# Minibinder mutations at a strand and helix of a HipA-like kinase domain

The binder covered an exposed strand edge, a neighbouring helix and the adjoining loops of a HipA-like kinase domain-containing protein from Burkholderiaceae. All structures and binding outcomes described here were computed predictions, not measurements.

Target sequence: MINGHVVQVMEVLGRSSQGITEPFLCRGDDGALYYAKGKAAGRKSLVAEWIASSLAEKFGLPVAPFAIGEVDEALVRLGAPGLADLGAGYVFLSRRVDSVLELTWPNVQEIPIGIRSDVLVFDYWVRNQDRMLTELGGNPNLLWNAGRKEVVVIDHNQAFDADFDCKTFFSSHAFAASWDSIFEDMIDRQRYEDRLGSALGQLDDICDKMPESWWWLGDDLRLNFSPDDARAILTECLPNFWSRR

Starting minibinder, 74 residues: SDEDRLVFEVRKRDGSLSIDVWQLPDGRYVIDITDDDGNIVATLIPADYDAMLRSLKRKIDEYGGDDFVIEELR

Computed backbone of the complex, before any changes:
């Protein structure tokens, strides 16, 4: 996490790709490049991104550095119409990481088993099934630095998925094969339970650091997802966490 | 004034890029760069006149140098 400081967006360089939900490339007042998600991403998506990325960091995943950014209203007012999709106000920033490509199936076995297990356990905990990768391909939202043999974790915007399905998760997650080895080792289970509990203990602070405006659809309409809903999801699965087929 | 003021219109000679430079009431600037379809190329918010000029020059050099026509508005 970049030190609680709100990064001021100084330059918007357009979208990173052609998709309607694709983030904007921006430069912050710290000189760094970020992928920014704002208004068009949707409120639940921004909340999920902040909470799950913050929990992932506390859990010890190799997440790309992230921050809360601020887009001056004048940028949107005076910029091209496409900037309305970013919107003014608070945005989610994920720092652009150099020397990486999208992770592909042949590289999965090069990732240390501990990292693969960590990502799998965490994604199951936060109900994130958006890391599909099999022999047939996929888009796991994982970046690979081939020179350093390191993975970078990005994109938690689909966490807390109301349609989460365990069978789909374990059949398609990039690291699904790691689950059996965790199941067989009771010391590893206890270490994960301790790490999850430690991360969960940060949830109130994480929610307090999120922009208040992201909980609201307008001045009077509350987002239909609350800190209590997040806590319920994160605690509900713990009694039977290791139960799988 | 309490209104944004367009201070420079900068156009690439082949029509492929347009740059508008706005002065804000608080003394900051916005530089808006678009392609010939109106898509975002870059949008910047320099803090003052000197920062705006440095950014404008950098963008002009990046996209073609002498291929731009600069019009200062009153």
């Amino acid at each position: 996490m970049i030190n609680g400081h709100v990064v001021q967006v100084m330059e918007v360089l357009g979208r990173s790709s052609q998709g309607i939900t694709e983030p904007f490339l921006c430069r912050g007042d710290d000189g760094a490049l970020y992928y920014a998600k704002g208004k068009a991403a949707g409120r639940k998506s921004l909340v999920a991104e902040w909470i799950a990325s913050s929990l992932a960091e506390k859990f010890g995943l190799p997440v790309a550095p992230f921050a809360i950014g601020e887009v001056d209203e004048a940028l949107v007012r005076l910029g091209a119409p496409g900037l309305a999709d970013l919107g003014a106000g608070y945005v989610f920033l994920s720092r652009r990481v150099d020397s990486v490509l999208e992770l592909t199936w042949p590289n999965v076995q090069e990732i240390p088993i501990g990292i693969r297990s960590d990502v799998l356990v965490f994604d199951y905990w936060v109900r994130n099934q958006d890391r599909m990768l099999t022999e047939l391909g996929g888009n796991p939202n994982l970046l690979w630095n081939a020179g350093r043999k390191e993975v970078v974790v990005i994109d938690h915007n689909q966490a807390f998925d109301a349609d989460f399905d365990c069978k789909t998760f374990f059949s398609s997650h990039a690291f699904a094969a790691s689950w059996d080895s965790i199941f067989e080792d009771m010391i590893d289970r206890q270490r994960y339970e301790d790490r999850l509990g430690s991360a969960l203990g940060q949830l109130d602070d994480i929610c307090d650091k999120m922009p208040e405006s992201w909980w609201w659809l307008g001045d009077d309409l509350r987002l239909n997802f609350s800190p209590d809903d997040a806590r319920a999801i994160l605690t509900e699965c713990l009694p039977n966490f290791w139960s799988r087929r | 004034s309490d209104e944004d003021r367009l201070v420079f219109e900068v156009r690439k000679r082949d029509g492929s890029l347009s740059i508008d430079v706005w002065q804000l009431p608080d003394g900051r600037y916005v530089i808006d760069i678009t392609d010939d379809d109106g898509n975002i190329v870059a949008t910047l918010i320099p803090a003052d006149y000197d920062a705006m000029l440095r950014s404008l020059k950098r963008k002009i050099d990046e996209y073609g140098g002498d291929d731009f026509v600069i019009e200062e508005l009153r």

The fourth strand of the starting binder paired with the target backbone at Met10 and Val12. The binder's sheet lay against target helix residues Ala74, Leu75 and Leu78, with the target's charged Glu11, Asp72 and Arg77 nearby. Each round mutated the parent, meaning the best design so far, and was compared with it.

## The sheet and its paired edge

Round 1 introduced D32N+R58M, and predicted affinity improved. Binder Asn32 kept aspartate's contact with target Gly79 and its hydrogen bond to the Ala80 backbone, and added a bond to the Leu78 backbone. An amide can donate to a carbonyl, which may explain the gain, although the mutations were not separated. Binder position 58 made no lasting contact before or after. Both were carried forward.

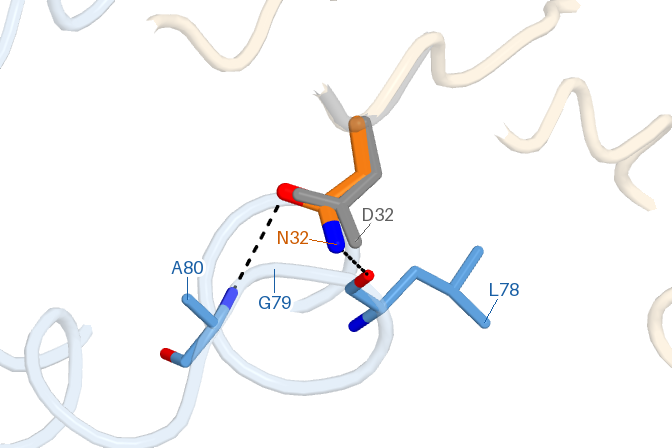
D32N beside target Leu78, Gly79 and Ala80, with the old side chain gray, the new one orange and target residues blue. Here and below, any dashes link polar atoms that lie close in one sampled model; the discussion ignores those that don't recur across predictions.

When R28K+A42M entered in round 2, predicted affinity fell sharply. Binder Arg28 had formed a salt bridge with target Asp72, while binder Ala42 only grazed target Glu11, Val12 and Leu13. The variant could not be placed reliably, so lysine's shorter reach and methionine's bulk both remained possible causes.

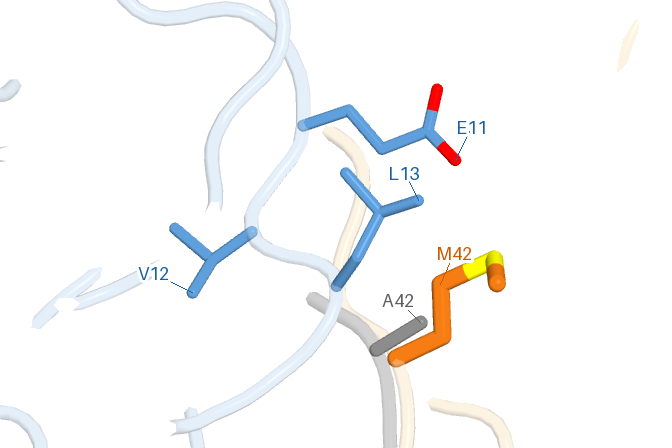
A42M with target Glu11, Val12 and Leu13.

In the D4S+I45V variant of round 3, the modelled interaction was greatly weakened, with no dependable binding arrangement. Binder Asp4 had paired with target Arg77 and touched Leu78, and binder Ile45 had rested against target Met10, Asp72 and Leu75. Losing either the charge or some hydrophobic volume could have been responsible.

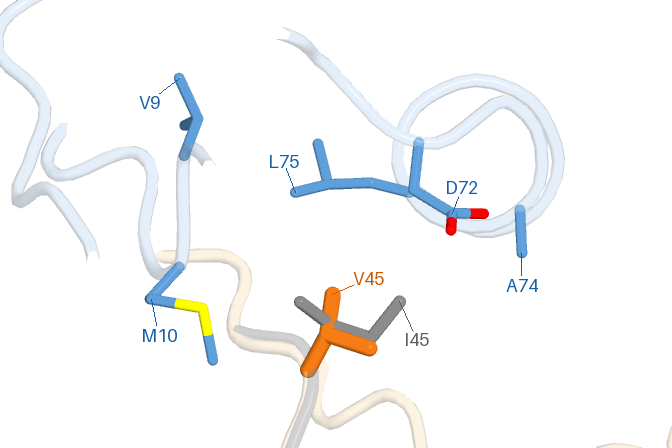
I45V with target Met10, Asp72 and Leu75.

In round 4, V41Y+I45M appeared to leave the modelled binder worse at binding. Binder Tyr41, like valine, merely brushed target Val12, Leu13 and Gly14. Binder Met45 kept the backbone hydrogen bond to target Met10, but its packing shifted from Met10 to Ala74, suggesting that branched isoleucine fitted better.

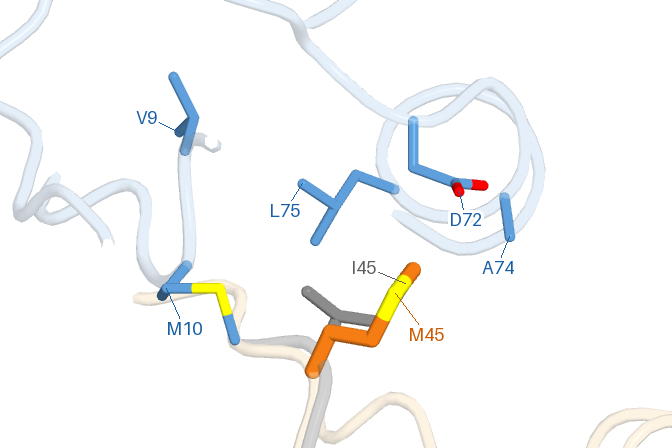
I45M with target Met10, Asp72, Ala74 and Leu75.

Round 5 tested I45R alone, and predicted affinity worsened greatly. No credible complex emerged. A long, charged side chain was probably ill suited to the space that isoleucine had filled between target Met10 and Leu75.

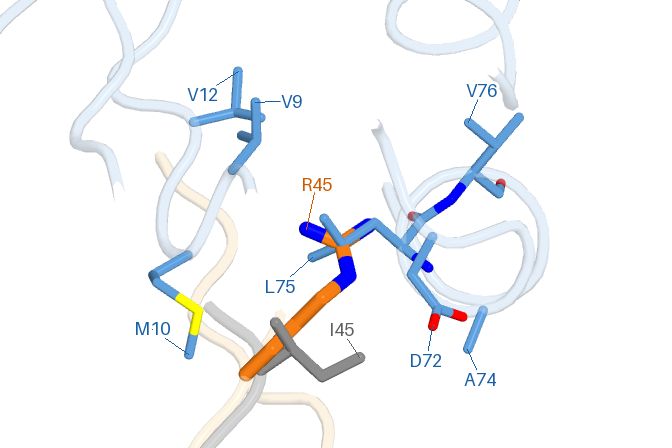
I45R laid onto the parent's pose, near target Met10, Asp72 and Leu75.

With R28D+L44I in round 6, expected affinity fell steeply and the binder's placement became uncertain. Aspartate put a negative charge where arginine had paired with target Asp72, making repulsion plausible. Binder Leu44 had lain against target Glu11, so altered branching there may also have contributed.

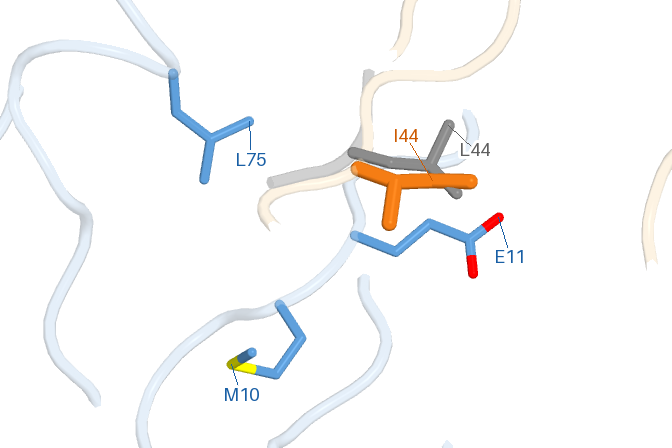
L44I with target Met10, Glu11 and Leu75.

In round 7's T43R+I45P variant, the predicted interaction was weakened. Binder Thr43 and Ile45 had made backbone hydrogen bonds to target Val12 and Met10, respectively. The binder now sat differently, and neither replacement held a contact. Proline lacks the amide hydrogen used in strand pairing, and arginine may have fitted poorly where threonine had met target Leu75 and Leu83.

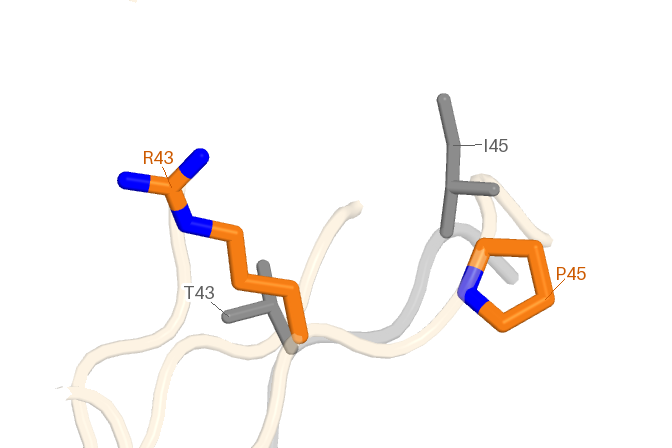
T43R+I45P with the parent laid onto the new pose and no target residue close enough to draw.

In round 8, R28K+N32L+K59F appeared to make modelled binding far worse, leaving no trustworthy pose. Phenylalanine could not keep binder Lys59's salt bridge to target Glu11, nor could leucine supply binder Asn32's side-chain hydrogen bonds. The partner of target Asp72 changed too, so no single cause could be assigned.

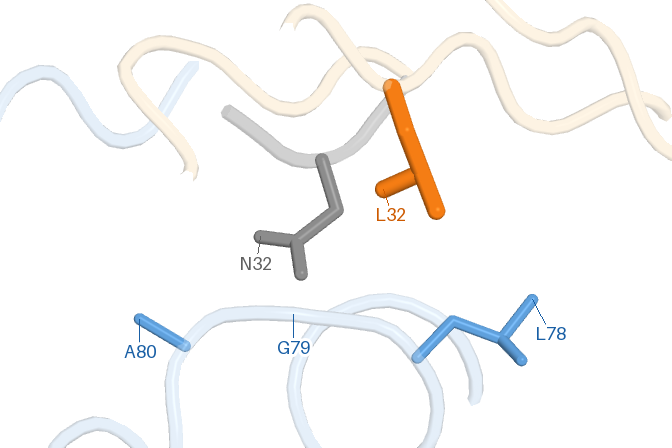
N32L with target Leu78, Gly79 and Ala80.

## The target helix and adjoining loops

Round 9 introduced V30I+I45A, and predicted affinity worsened greatly. Binder Ile30 added target Leu75 to valine's contacts with Ala74 and Leu78. Binder Ala45 retained its backbone bond and touched target Leu75, but lost packing against Met10 and Asp72. Strand pairing at this position apparently needed side-chain support.

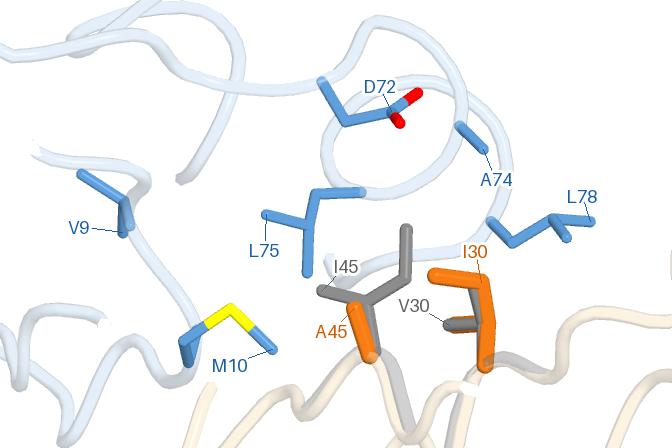
V30I+I45A with target Met10, Asp72, Ala74, Leu75 and Leu78.

When V30I+I40L went into the binder in round 10, predicted affinity rose. Binder Ile30 again reached target Leu75. Binder Leu40 exchanged target Gly82 for Phe24 while keeping Gly14, Ala80 and Leu83. Either change could have improved hydrophobic packing, and both were carried forward. The result also pointed to I45A as the likely liability in round 9.

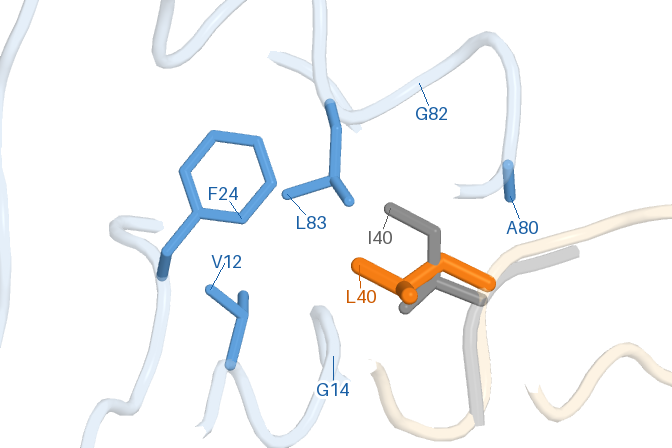
I40L with target Gly14, Phe24, Ala80, Gly82 and Leu83.

In the D4I+K59R variant of round 11, the computed interaction was weakened. Binder Ile4 still touched target Leu78 but lost the salt bridge to Arg77, whereas binder Arg59 preserved the bridge to target Glu11. The missing charge pair was therefore the likelier cause.

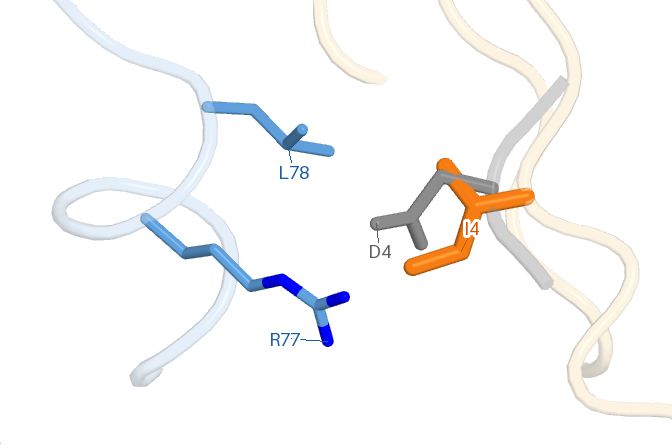
D4I with target Arg77 and Leu78.

In round 12, L40Y appeared to leave the modelled binder worse at binding. Tyrosine gained target Leu13 but lost Leu83, and binder Val41 formed a backbone hydrogen bond with target Gly14. The new contacts apparently did not offset a poorer fit of the larger, more polar ring.

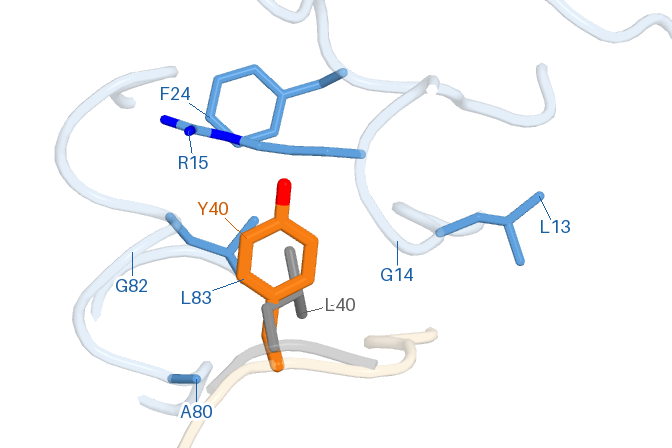
L40Y with target Leu13, Gly14, Phe24, Ala80 and Leu83.

Round 13 tested N32L+V41M, and predicted affinity was roughly maintained. Binder Leu32 stayed against target Gly79 without asparagine's hydrogen bonds, while binder Met41 gained a backbone bond to target Gly14. Binder Thr43 picked up packing with target Val12, and binder Leu40 lost target Phe24. Gains and losses may have cancelled, and the parent was kept.

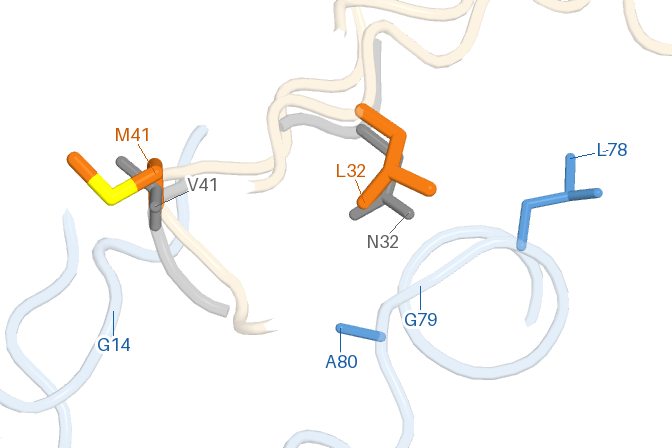
N32L+V41M with target Gly14, Leu78, Gly79 and Ala80.

With T43V in round 14, predicted affinity rose. Binder Val43 kept the backbone bond to target Val12 and now packed against that residue, alongside Leu75 and Leu83. Replacing a hydroxyl with a methyl probably suited these nonpolar neighbours. Elsewhere, binder Val41 gained a backbone bond to target Gly14, while binder Asn32 and Leu40 lost their respective links to target Ala80 and Phe24. T43V was carried forward.

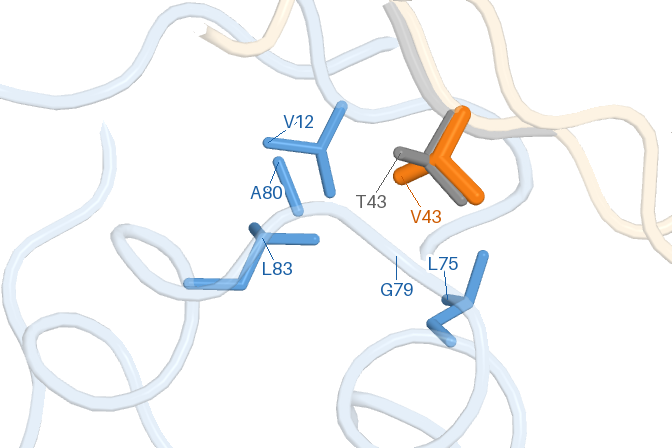
T43V with target Val12, Leu75, Gly79 and Leu83.

## The rim, the scaffold and the nonpolar patch

In round 15's L24P variant, the predicted interaction was greatly weakened. Binder Pro24 still touched target Ala74, but binder Asp26 came close to the like-charged target Asp72, and binder Val41 lost its bond to target Gly14. Proline may have distorted the binder's second strand and the following turn.

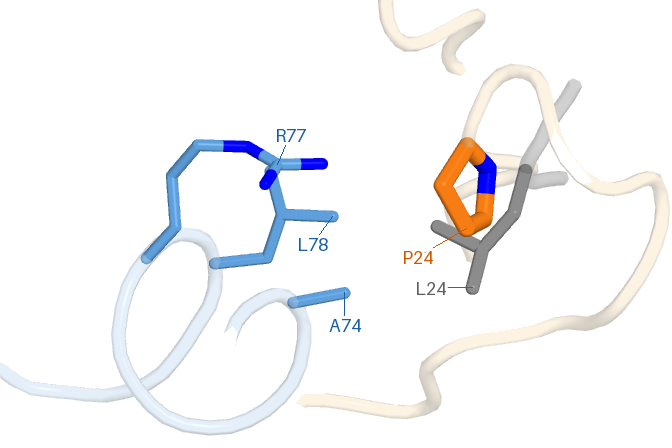
L24P with target Ala74, Arg77 and Leu78.

In round 16, F68V+E71R+E72D appeared to leave the modelled binder better at binding. These positions lay in the binder's fifth strand and had no persistent target contact before or after, so the contacts did not explain the gain. All three mutations were carried forward.

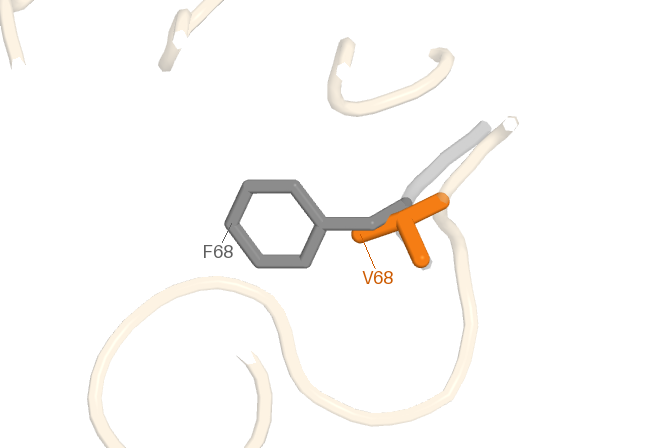
F68V, with no target residue close enough to draw.

Round 17 introduced R28D+L40R, and predicted affinity worsened greatly, with no reliable complex. The mutations reversed the charge facing target Asp72 and put a charge where leucine had met target Gly14, Ala80 and Leu83. Either could have disrupted the interface.

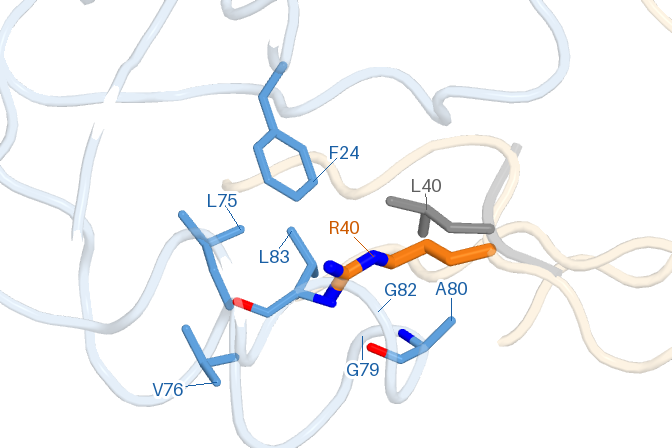
L40R laid onto the parent's pose, near target Phe24, Ala80 and Leu83.

When V43A entered in round 18, predicted affinity held about level. Binder Ala43 kept the backbone bond to target Val12 but gave up packing with Val12, Leu75 and Gly79. Binder Asn32 and Leu40 regained target Ala80 and Phe24, respectively, perhaps compensating. The parent was retained.

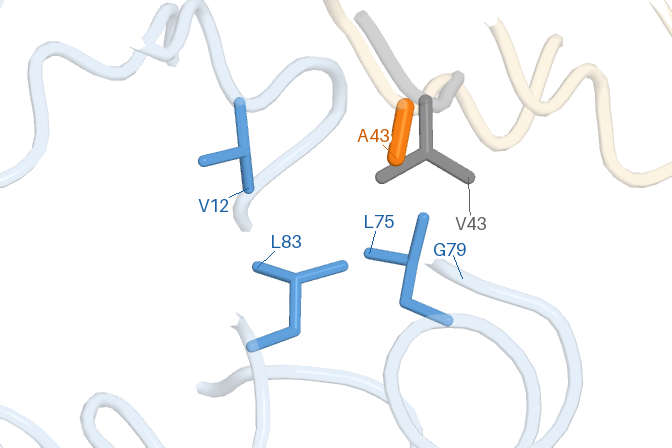
V43A with target Val12, Leu75, Gly79 and Leu83.

## The whole interface

The best design came from round 16 and carried V30I+D32N+I40L+T43V+R58M+F68V+E71R+E72D. Its interface was modelled with confidence, and its predicted binding was far better than that of the starting design.

Final sequence: SDEDRLVFEVRKRDGSLSIDVWQLPDGRYIINITDDDGNLVAVLIPADYDAMLRSLKMKIDEYGGDDVVIRDLR

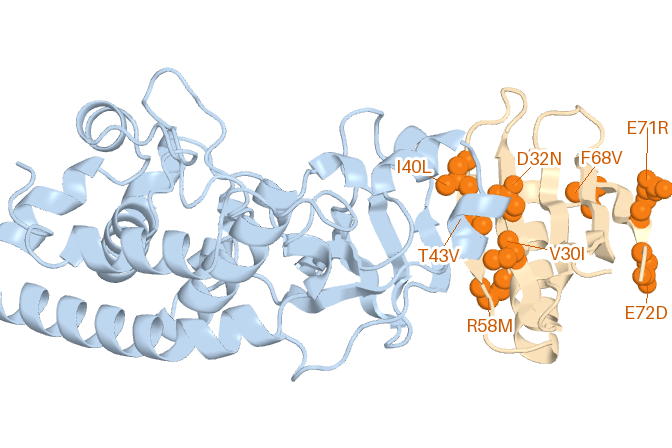
The final complex, with the target pale blue, the binder pale orange and side chains that differ from the start as orange spheres.

The predictions favored a binder strand paired through positions 41, 43 and 45 with the target backbone at Gly14, Val12 and Met10. Isoleucine was preferred at 45, where every variant with a replacement fared worse, although only arginine was tested alone. Position 43 accepted small nonpolar valine or alanine, and position 40 favored leucine over tyrosine. Binder Ile30 against the target helix and Asn32 beside the following loop belonged to improved designs, though neither was tested alone and Leu32 was tolerated in one combination.

Around this core, the predictions favored keeping binder Asp4, Arg28 and Lys59 opposite target Arg77, Asp72 and Glu11, on evidence from combined mutations. Binder Trp22, Leu24 and Leu44 supplied further packing against target Leu78, Ala74 and Glu11. The predictions argued against proline in the contacting strands, arginine at the nonpolar positions 40, 43 and 45, and negative charge near target Asp72.